An arginine on a strand of the target, a bacterial DUF3168 domain-containing protein, was the most distinctive residue of this site: the starting antibody Fv met it with an aspartate and a cluster of aromatic side chains. Nothing here was measured, since all structures and effects were computational predictions.

Target sequence: MSVDTIEKAIRSILVNNSTVKAITTRCYPATLPQDPTYPLILFFKVTGNRDHHLQGPSGLAHPRFQVEAWATTYDAAKALANAIRGALDGYKGTVGTVVIGSILIESERDVYEDAVSCHRVIMDFFVWHSE

Starting Fv: VH: EVQLQESGPSLVKPSQTLSLTCSVTGVSVDEHQWNWIRKFPGNKFEYMGYIIAGGLVNYNPSLKSRISFTRDTSKNQFYLKLNSVTTEDTATYYCAIDTLDIWGAGTTVTVSS VL: DVVMTQSPVSLPVSLGDQASISCRSSQSLEDYGGVNFLHWFLQKPGQSPKLLIYKSSNPQSGVPDRFSGSGSGTDFTFKISRVEAEDLGVYFCFQDFTTPYTFGGGTKLEIK

Predicted complex (target, then binder):
Amino acid sequence: MSVDTIEKAIRSILVNNSTVKAITTRCYPATLPQDPTYPLILFFKVTGNRDHHLQGPSGLAHPRFQVEAWATTYDAAKALANAIRGALDGYKGTVGTVVIGSILIESERDVYEDAVSCHRVIMDFFVWHSE
Amino acid sequence: EVQLQESGPSLVKPSQTLSLTCSVTGVSVDEHQWNWIRKFPGNKFEYMGYIIAGGLVNYNPSLKSRISFTRDTSKNQFYLKLNSVTTEDTATYYCAIDTLDIWGAGTTVTVSS
Amino acid sequence: DVVMTQSPVSLPVSLGDQASISCRSSQSLEDYGGVNFLHWFLQKPGQSPKLLIYKSSNPQSGVPDRFSGSGSGTDFTFKISRVEAEDLGVYFCFQDFTTPYTFGGGTKLEIK
């Protein structure tokens, strides 16, 4: 099974991280299943004109990813967010064929989704990579 | 490139349901965050809410009893329904993606008998 | 709800003047790491809003250097160093830190 995209690489880092895995392995790129089980992770690449390319040493692009922790209590959502941050912030390495120069957290905010009675912690990351 | 375009009636009678469509090109409507915003006469904006992955919605509490969002992935569209409209619902309605990065052109709706 | 208060409501300027617009929020918009979820938009007549500054101080791609933003917590400022004719319109601040997300009342930039 080849990890050949940044999305597959991010998912692999998260689901194989021991702290994250102890909380959940439910990690979904881009969209959620119907009636999902919590806690879970949702992530996607941010699009639009707000995609800014910070010049790294090599001039590589730094796409932004939104990575979200979802749980039915605030404390559980923050615990999952902390685990995600520990797995991603400062990450450097190779995952499959994807070379990651750095992943850096940009921001974090909390949202309550009253329709499903869930807490959602939204983290933005810059991801410096080549494929 | 991502593009959004609103469509729907320009005139709706009081007590009826306002139905609007946002047509999306460039990305899939079952990804991202999809927002509805309206601008009242007098340049006052109101954020109405969003629909995100899994079909989950978050509505402005001031509208919660009257509003619903849905989407159709096969048509790549998302929708606004606003029940029991009054003249205070007269506004220009916009759809937008994510953190309001890109907006549609807007559609003006007048609620009048 | 977070109340966003802009001042002034109307800002008449001559071309080439500096312009300054204030936005105040009723609650802090700042996260743990000091990032402020306050954004600035311009709506020109007959157009949809255009994002100029995101997260308080970051210019959006393609936005001229004469536009800048600053501030943190509850107090934010948008500035145009030298007003040009294409800058005229209504400027709005917007917060997406706390639901429901809210806009400021707008500031009309106009030639006197």
């Amino acid at each position: 099974m080849s990890v050949d995209t940044i999305e597959k690489a991010i998912r692999s880092i998260l689901v194989n991280n021991s702290t994250v895995k102890a909380i959940t392995t439910r990690c979904y790129p881009a969209t959620l299943p119907q009636d999902p089980t919590y806690p879970l992770i949702l992530f996607f690449k941010v699009t639009g004109n707000r995609d800014h390319h910070l010049q790294g040493p090599s001039g590589l692009a730094h796409p932004r990813f939104q990575v979200e922790a979802w749980a039915t209590t605030y404390d559980a959502a923050k615990a999952l967010a902390n685990a995600i941050r520990g797995a991603l912030d400062g990450y450097k390495g190779t995952v499959g064929t994807v070379v990651i120069g750095s992943i850096l957290i940009e921001s974090e905010r909390d949202v309550y989704e009253d329709a499903v009675s869930c807490h959602r912690v939204i983290m933005d990351f810059f991801v410096w990579h080549s494929e | 490139e991502v593009q959004l375009q609103e469509s729907g009636p320009s005139l709706v009678k009081p007590s009826q349901t306002l139905s609007l469509t946002c047509s999306v090109t460039g990305v899939s409507v079952d990804e991202h965050q999809w927002n509805w915003i309206r601008k009242f006469p007098g340049n006052k904006f109101e954020y109405m809410g969003y629909i995100i992955a899994g079909g989950l919605v978050n509505y402005n509490p001031s509208l919660k009893s009257r509003i619903s969002f849905t989407r159709d992935t096969s048509k790549n569209q998302f929708y606004l329904k606003l029940n029991s409209v009054t003249t205070e619902d007269t506004a220009t309605y916009y759809c937008a993606i994510d953190t309001l990065d890109i907006w549609g052109a807007g559609t003006t709706v007048t609620v009048s008998s | 709800d977070v109340v966003m208060t802009q001042s002034p409501v109307s800002l008449p300027v001559s071309l080439g003047d500096q312009a300054s617009i204030s936005c105040r929020s009723s609650q802090s918009l700042e996260d743990y790491g000091g990032v402020n979820f306050l954004h600035w938009f311009l709506q020109k007549p007959g157009q949809s809003p255009k994002l100029l500054i995101y997260k308080s101080s970051n210019p959006q791609s393609g936005v001229p250097d004469r536009f800048s933003g600053s501030g943190s917590g509850t107090d934010f400022t948008f500035k145009i160093s030298r007003v040009e004719a294409e800058d005229l319109g209504v400027y709005f601040c917007f917060q997406d830190f706390t639901t429901p997300y809210t806009f400021g009342g707008g500031t009309k930039l106009e030639i006197k």

Numbering ran sequentially along each chain, with no antibody scheme. Binder residues are labelled VH or VL, and unlabelled ones, such as that arginine, R109, belong to the target. Each step was compared with the reference, the best design up to that point.

Step 1 combined VH D101->Q, VL Y54->D and VL D96->W, and predicted affinity decreased sharply. VH D101 had formed a salt bridge with R50, VL Y54 had rested against R50 and H52, and VL D96 had paired with R109. The variant had no reliable pose. Removing charge partners from both arginines was a plausible cause, but no single replacement could be blamed.

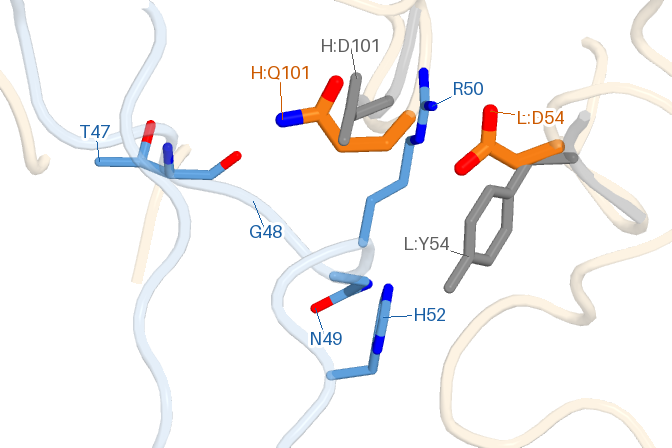
VH D101->Q and VL Y54->D laid onto the earlier pose near R50 and H52, with old side chains gray, new ones orange and target residues blue. In every panel, a dashed line is a polar contact in that particular model; the discussion ignores those that don't recur across predictions.

Step 2 made VL Y54->V alone, with a strongly negative predicted effect. This framework tyrosine had packed against R50 and hydrogen-bonded to H52, whereas the valine variant could not be placed with confidence. A short, β-branched side chain may have failed to reach the arginine.

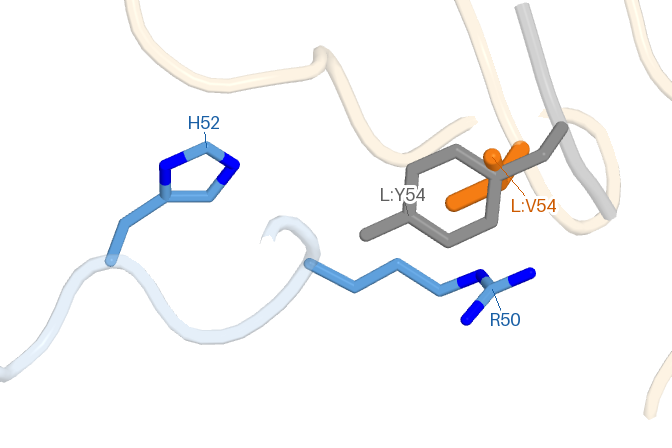
VL Y54->V beside R50 and H52.

In step 3, VL S61->A left predicted affinity essentially unchanged. The CDR-L2 serine had made no lasting contact, and alanine leaned on N49. That small addition brought no evident benefit, and the starting design remained the reference.

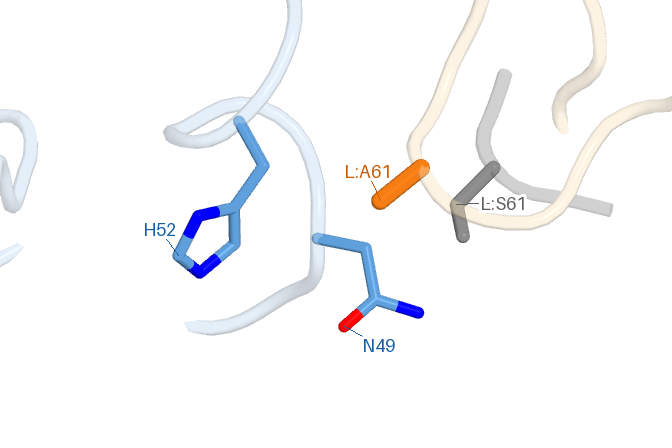
VL S61->A with N49 and H52.

With VL V35->L, step 4 gave a far poorer predicted binder. Valine in CDR-L1 had sat against S107, and with leucine no dependable pose emerged. There was probably too little room beside the strand for a longer side chain.

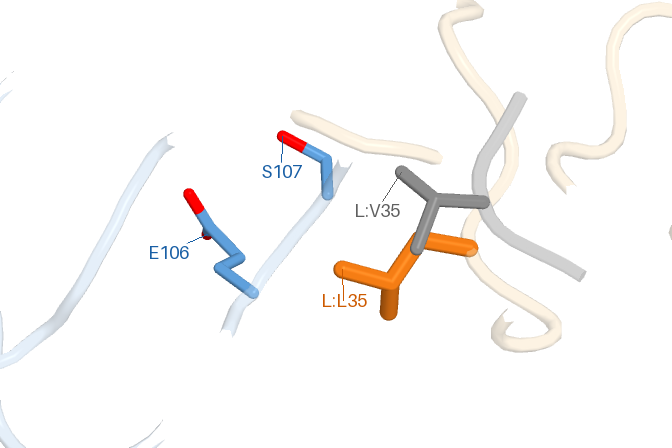
VL V35->L next to E106 and S107.

Step 5, VH L56->I, was predicted to stabilize the complex and became the reference. Leucine in CDR-H2 had packed against W70 and V116; isoleucine kept both and also touched E113. As the two are isomers, the gain presumably came from a shape better suited to this hydrophobic patch.

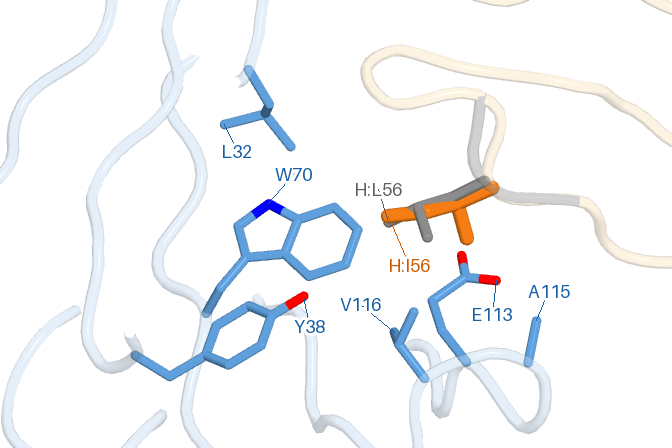
VH L56->I among W70, E113 and V116.

At step 6, VH D98->Q increased predicted affinity and was carried forward. The CDR-H3 aspartate had only grazed F44, V46 and T47. Glutamine packed against F44 and V46 and hydrogen-bonded to Q66, while VH H32 gained hydrogen bonds to the backbone of K45 and T47. A longer, neutral side chain seemed to suit a nonpolar surface with a polar partner at its edge.

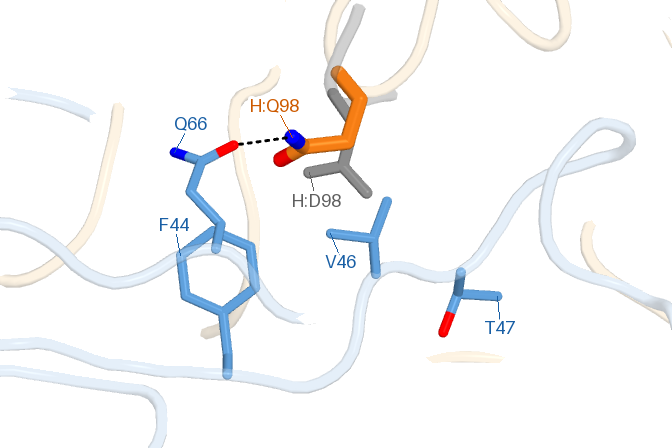
VH D98->Q facing F44, V46, T47 and Q66.

Step 7 introduced VL G33->Y, and the predicted effect was positive. Glycine had offered no steady contact from this part of CDR-L1. Tyrosine lay across I105, S107 and E108 and hydrogen-bonded to R85 on a helix, apparently claiming unused surface with both ring and hydroxyl. It joined the reference.

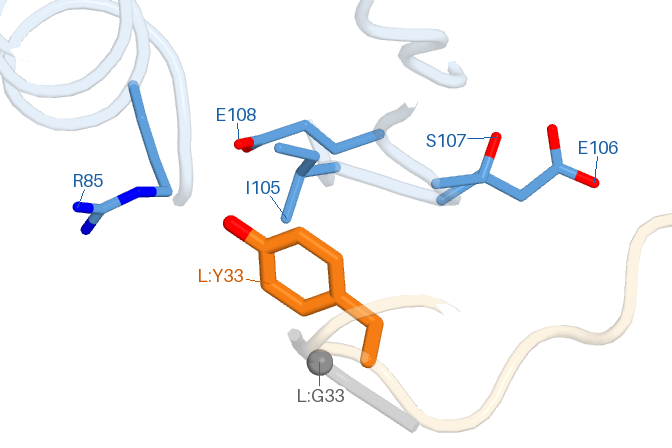
VL G33->Y with R85, I105, S107 and E108.

The step 8 variant, VH A53->V, was expected to be a weaker binder and was set aside. Alanine in CDR-H2 had packed against T31 and L32. Valine reached L42 as well, but VH H32 lost its hydrogen bonds to the backbone of K45 and T47. The extra bulk may have nudged the neighbouring loop out of place.

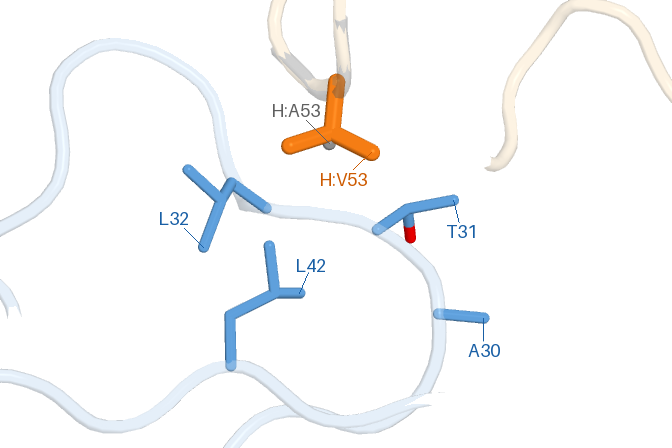
VH A53->V near T31, L32 and L42.

Step 9 brought together VH H32->Y, VH T99->S and VL V35->S, yielding a better predicted binder and a new reference. In CDR-H1, tyrosine kept the histidine's packing on F44 and T47 without its hydrogen bonds, so those bonds were evidently dispensable in this combination. VH S99, like the threonine, only brushed R50 and R109. VL S35 stayed against S107 and added a hydrogen bond to the E106 backbone. A small residue there fitted the crowding inferred from leucine, although the credit could not be divided among the replacements.

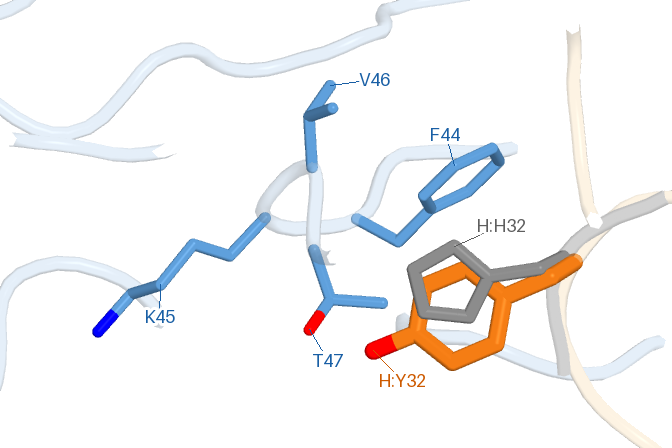
VH H32->Y alongside F44, K45, V46 and T47.

In step 10, VH D30->Q, VH D101->H and VL D31->K were together predicted to destabilize the complex severely. These aspartates had, respectively, touched T31, formed the salt bridge with R50 and hydrogen-bonded to the E108 backbone. No trustworthy pose remained. Losing acidic groups near the target's arginines may have mattered, but their separate roles were unresolved.

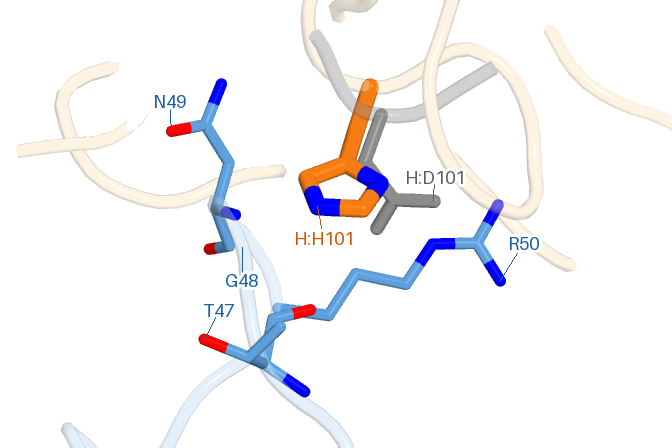
VH D101->H laid onto the earlier pose near N49 and R50.

Step 11 tried VH Y50->D, VH I56->H and VH V57->F, and predicted affinity decreased steeply. VH Y50 had hydrogen-bonded to E113 and R120, while aspartate made no sustained contact. VH H56 still packed against W70 and V116, and VH position 57 stayed peripheral. Elsewhere, VH Q98 lost its bond to Q66, VH Y32 left F44 and VH A53 left L32. Shortening the tyrosine and putting an acid near E113 was a likely contributor, though not tested alone.

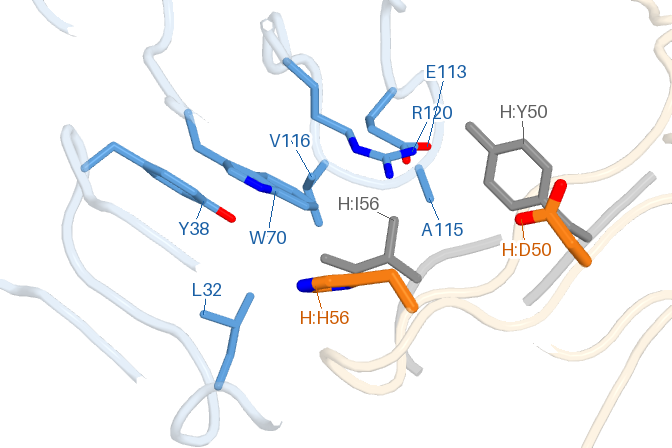
VH I56->H and VH Y50->D with W70, E113, V116 and R120.

For step 12, VL Y54->L, the predicted effect was neutral, and the tyrosine stayed. By now it packed only against R50, and leucine did the same, although VL Q60 lost its packing on N49. Set beside the valine result on an earlier reference, this suggested that reach mattered more than aromaticity.

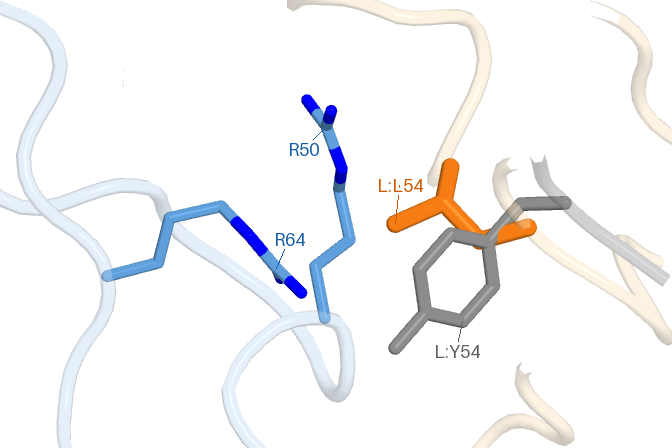
VL Y54->L with R50 and R64.

Step 13, VL H39->Y, gave about as good a predicted binder as the reference and was not adopted. Either ring at this CDR-L1 position made only glancing contact with R50, consistent with a minor role.

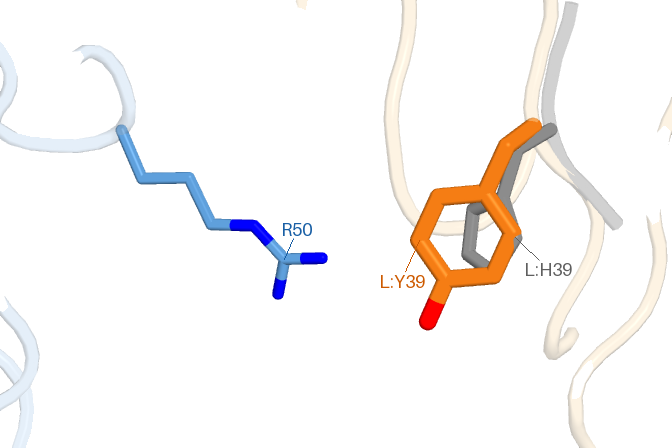
VL H39->Y near R50.

After VL D96->R in step 14, the design was expected to be a much weaker binder. The CDR-L3 aspartate had held R109 through a salt bridge and a backbone hydrogen bond, and the variant had no credible pose. Reversing the charge probably turned attraction into repulsion, besides adding bulk.

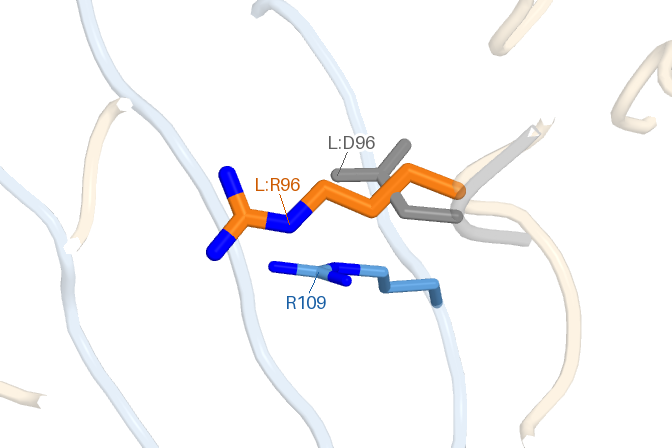
VL D96->R laid onto the earlier pose beside R109.

Step 15 made VL Y33->E, which decreased predicted affinity. Glutamate formed a salt bridge with R85 and kept I105 and S107, but gave up the ring's packing on R85 and E108. Even new hydrogen bonds from VL Y32 to those residues did not compensate. Broad coverage appeared to be worth more here than a charge pair.

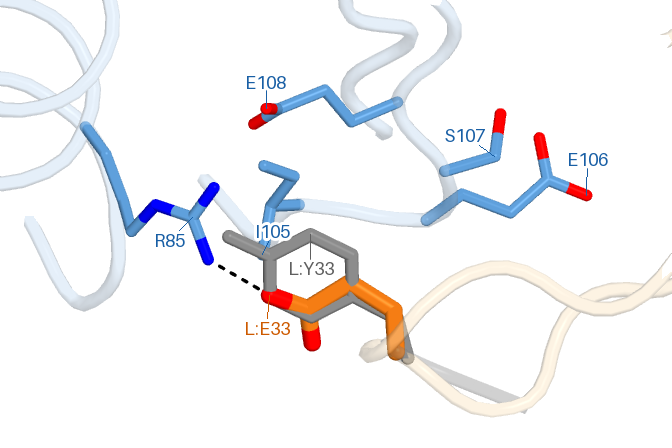
VL Y33->E with R85, I105, S107 and E108.

Step 16 combined VH E31->W, VH I52->W and VL Y33->M, and the predicted effect was heavily negative. VH W31 added T31 to the glutamate's contact with A30. VH W52 left the isoleucine's partner, W70, for L42, F44, R120 and the A30 backbone. VL M33 kept I105 and S107 but lost R85 and E108. VH N58 also lost a hydrogen bond to E113, and VH A53 its packing on T31. The tryptophans may have distorted the fit, but their effect could not be separated from that of the methionine.

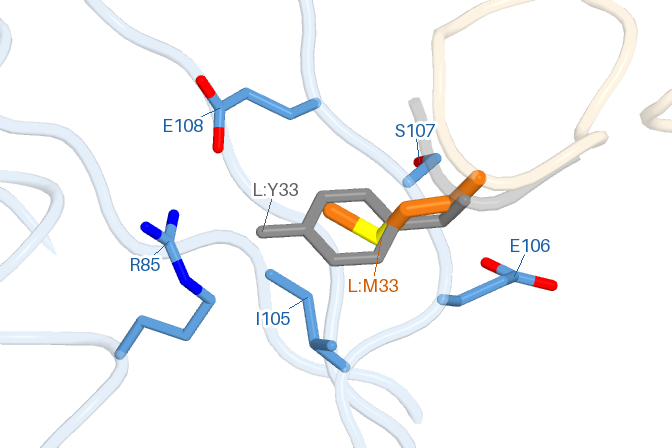
VL Y33->M with R85, I105, S107 and E108.

The best design overall was therefore that of step 9, carrying VH H32->Y, VH L56->I, VH D98->Q, VH T99->S, VL G33->Y and VL V35->S. It was a far better predicted binder than the start, with a confidently modelled interface.

Final Fv: VH: EVQLQESGPSLVKPSQTLSLTCSVTGVSVDEYQWNWIRKFPGNKFEYMGYIIAGGIVNYNPSLKSRISFTRDTSKNQFYLKLNSVTTEDTATYYCAIQSLDIWGAGTTVTVSS VL: DVVMTQSPVSLPVSLGDQASISCRSSQSLEDYYGSNFLHWFLQKPGQSPKLLIYKSSNPQSGVPDRFSGSGSGTDFTFKISRVEAEDLGVYFCFQDFTTPYTFGGGTKLEIK

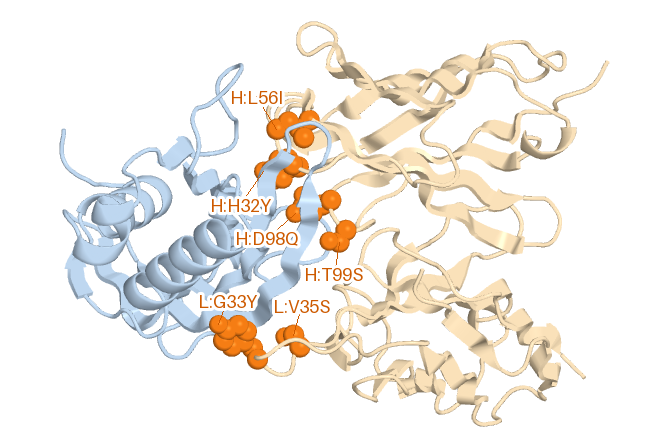
The final complex, with the target pale blue, the binder pale orange and side chains that differ from the start as orange spheres.

Taken together, the predictions favored an acid at VL 96 for R109, flanked by VL F37, VL F97 and VL Y101. At R50 they favored tyrosine or leucine at VL 54 and, less certainly, aspartate at VH 101. Along the strand from I105 to E108, they preferred tyrosine at VL 33, reaching R85, and a small residue at VL 35. On the VH side, they favored isoleucine at 56 for W70 and V116, glutamine at 98 for F44 and Q66, and probably tyrosine at 50 for E113 and R120. They argued against a positive charge facing R109, valine at VL 54, extra bulk at VL 35 or VH 53, and trading the VL 33 ring for a salt bridge.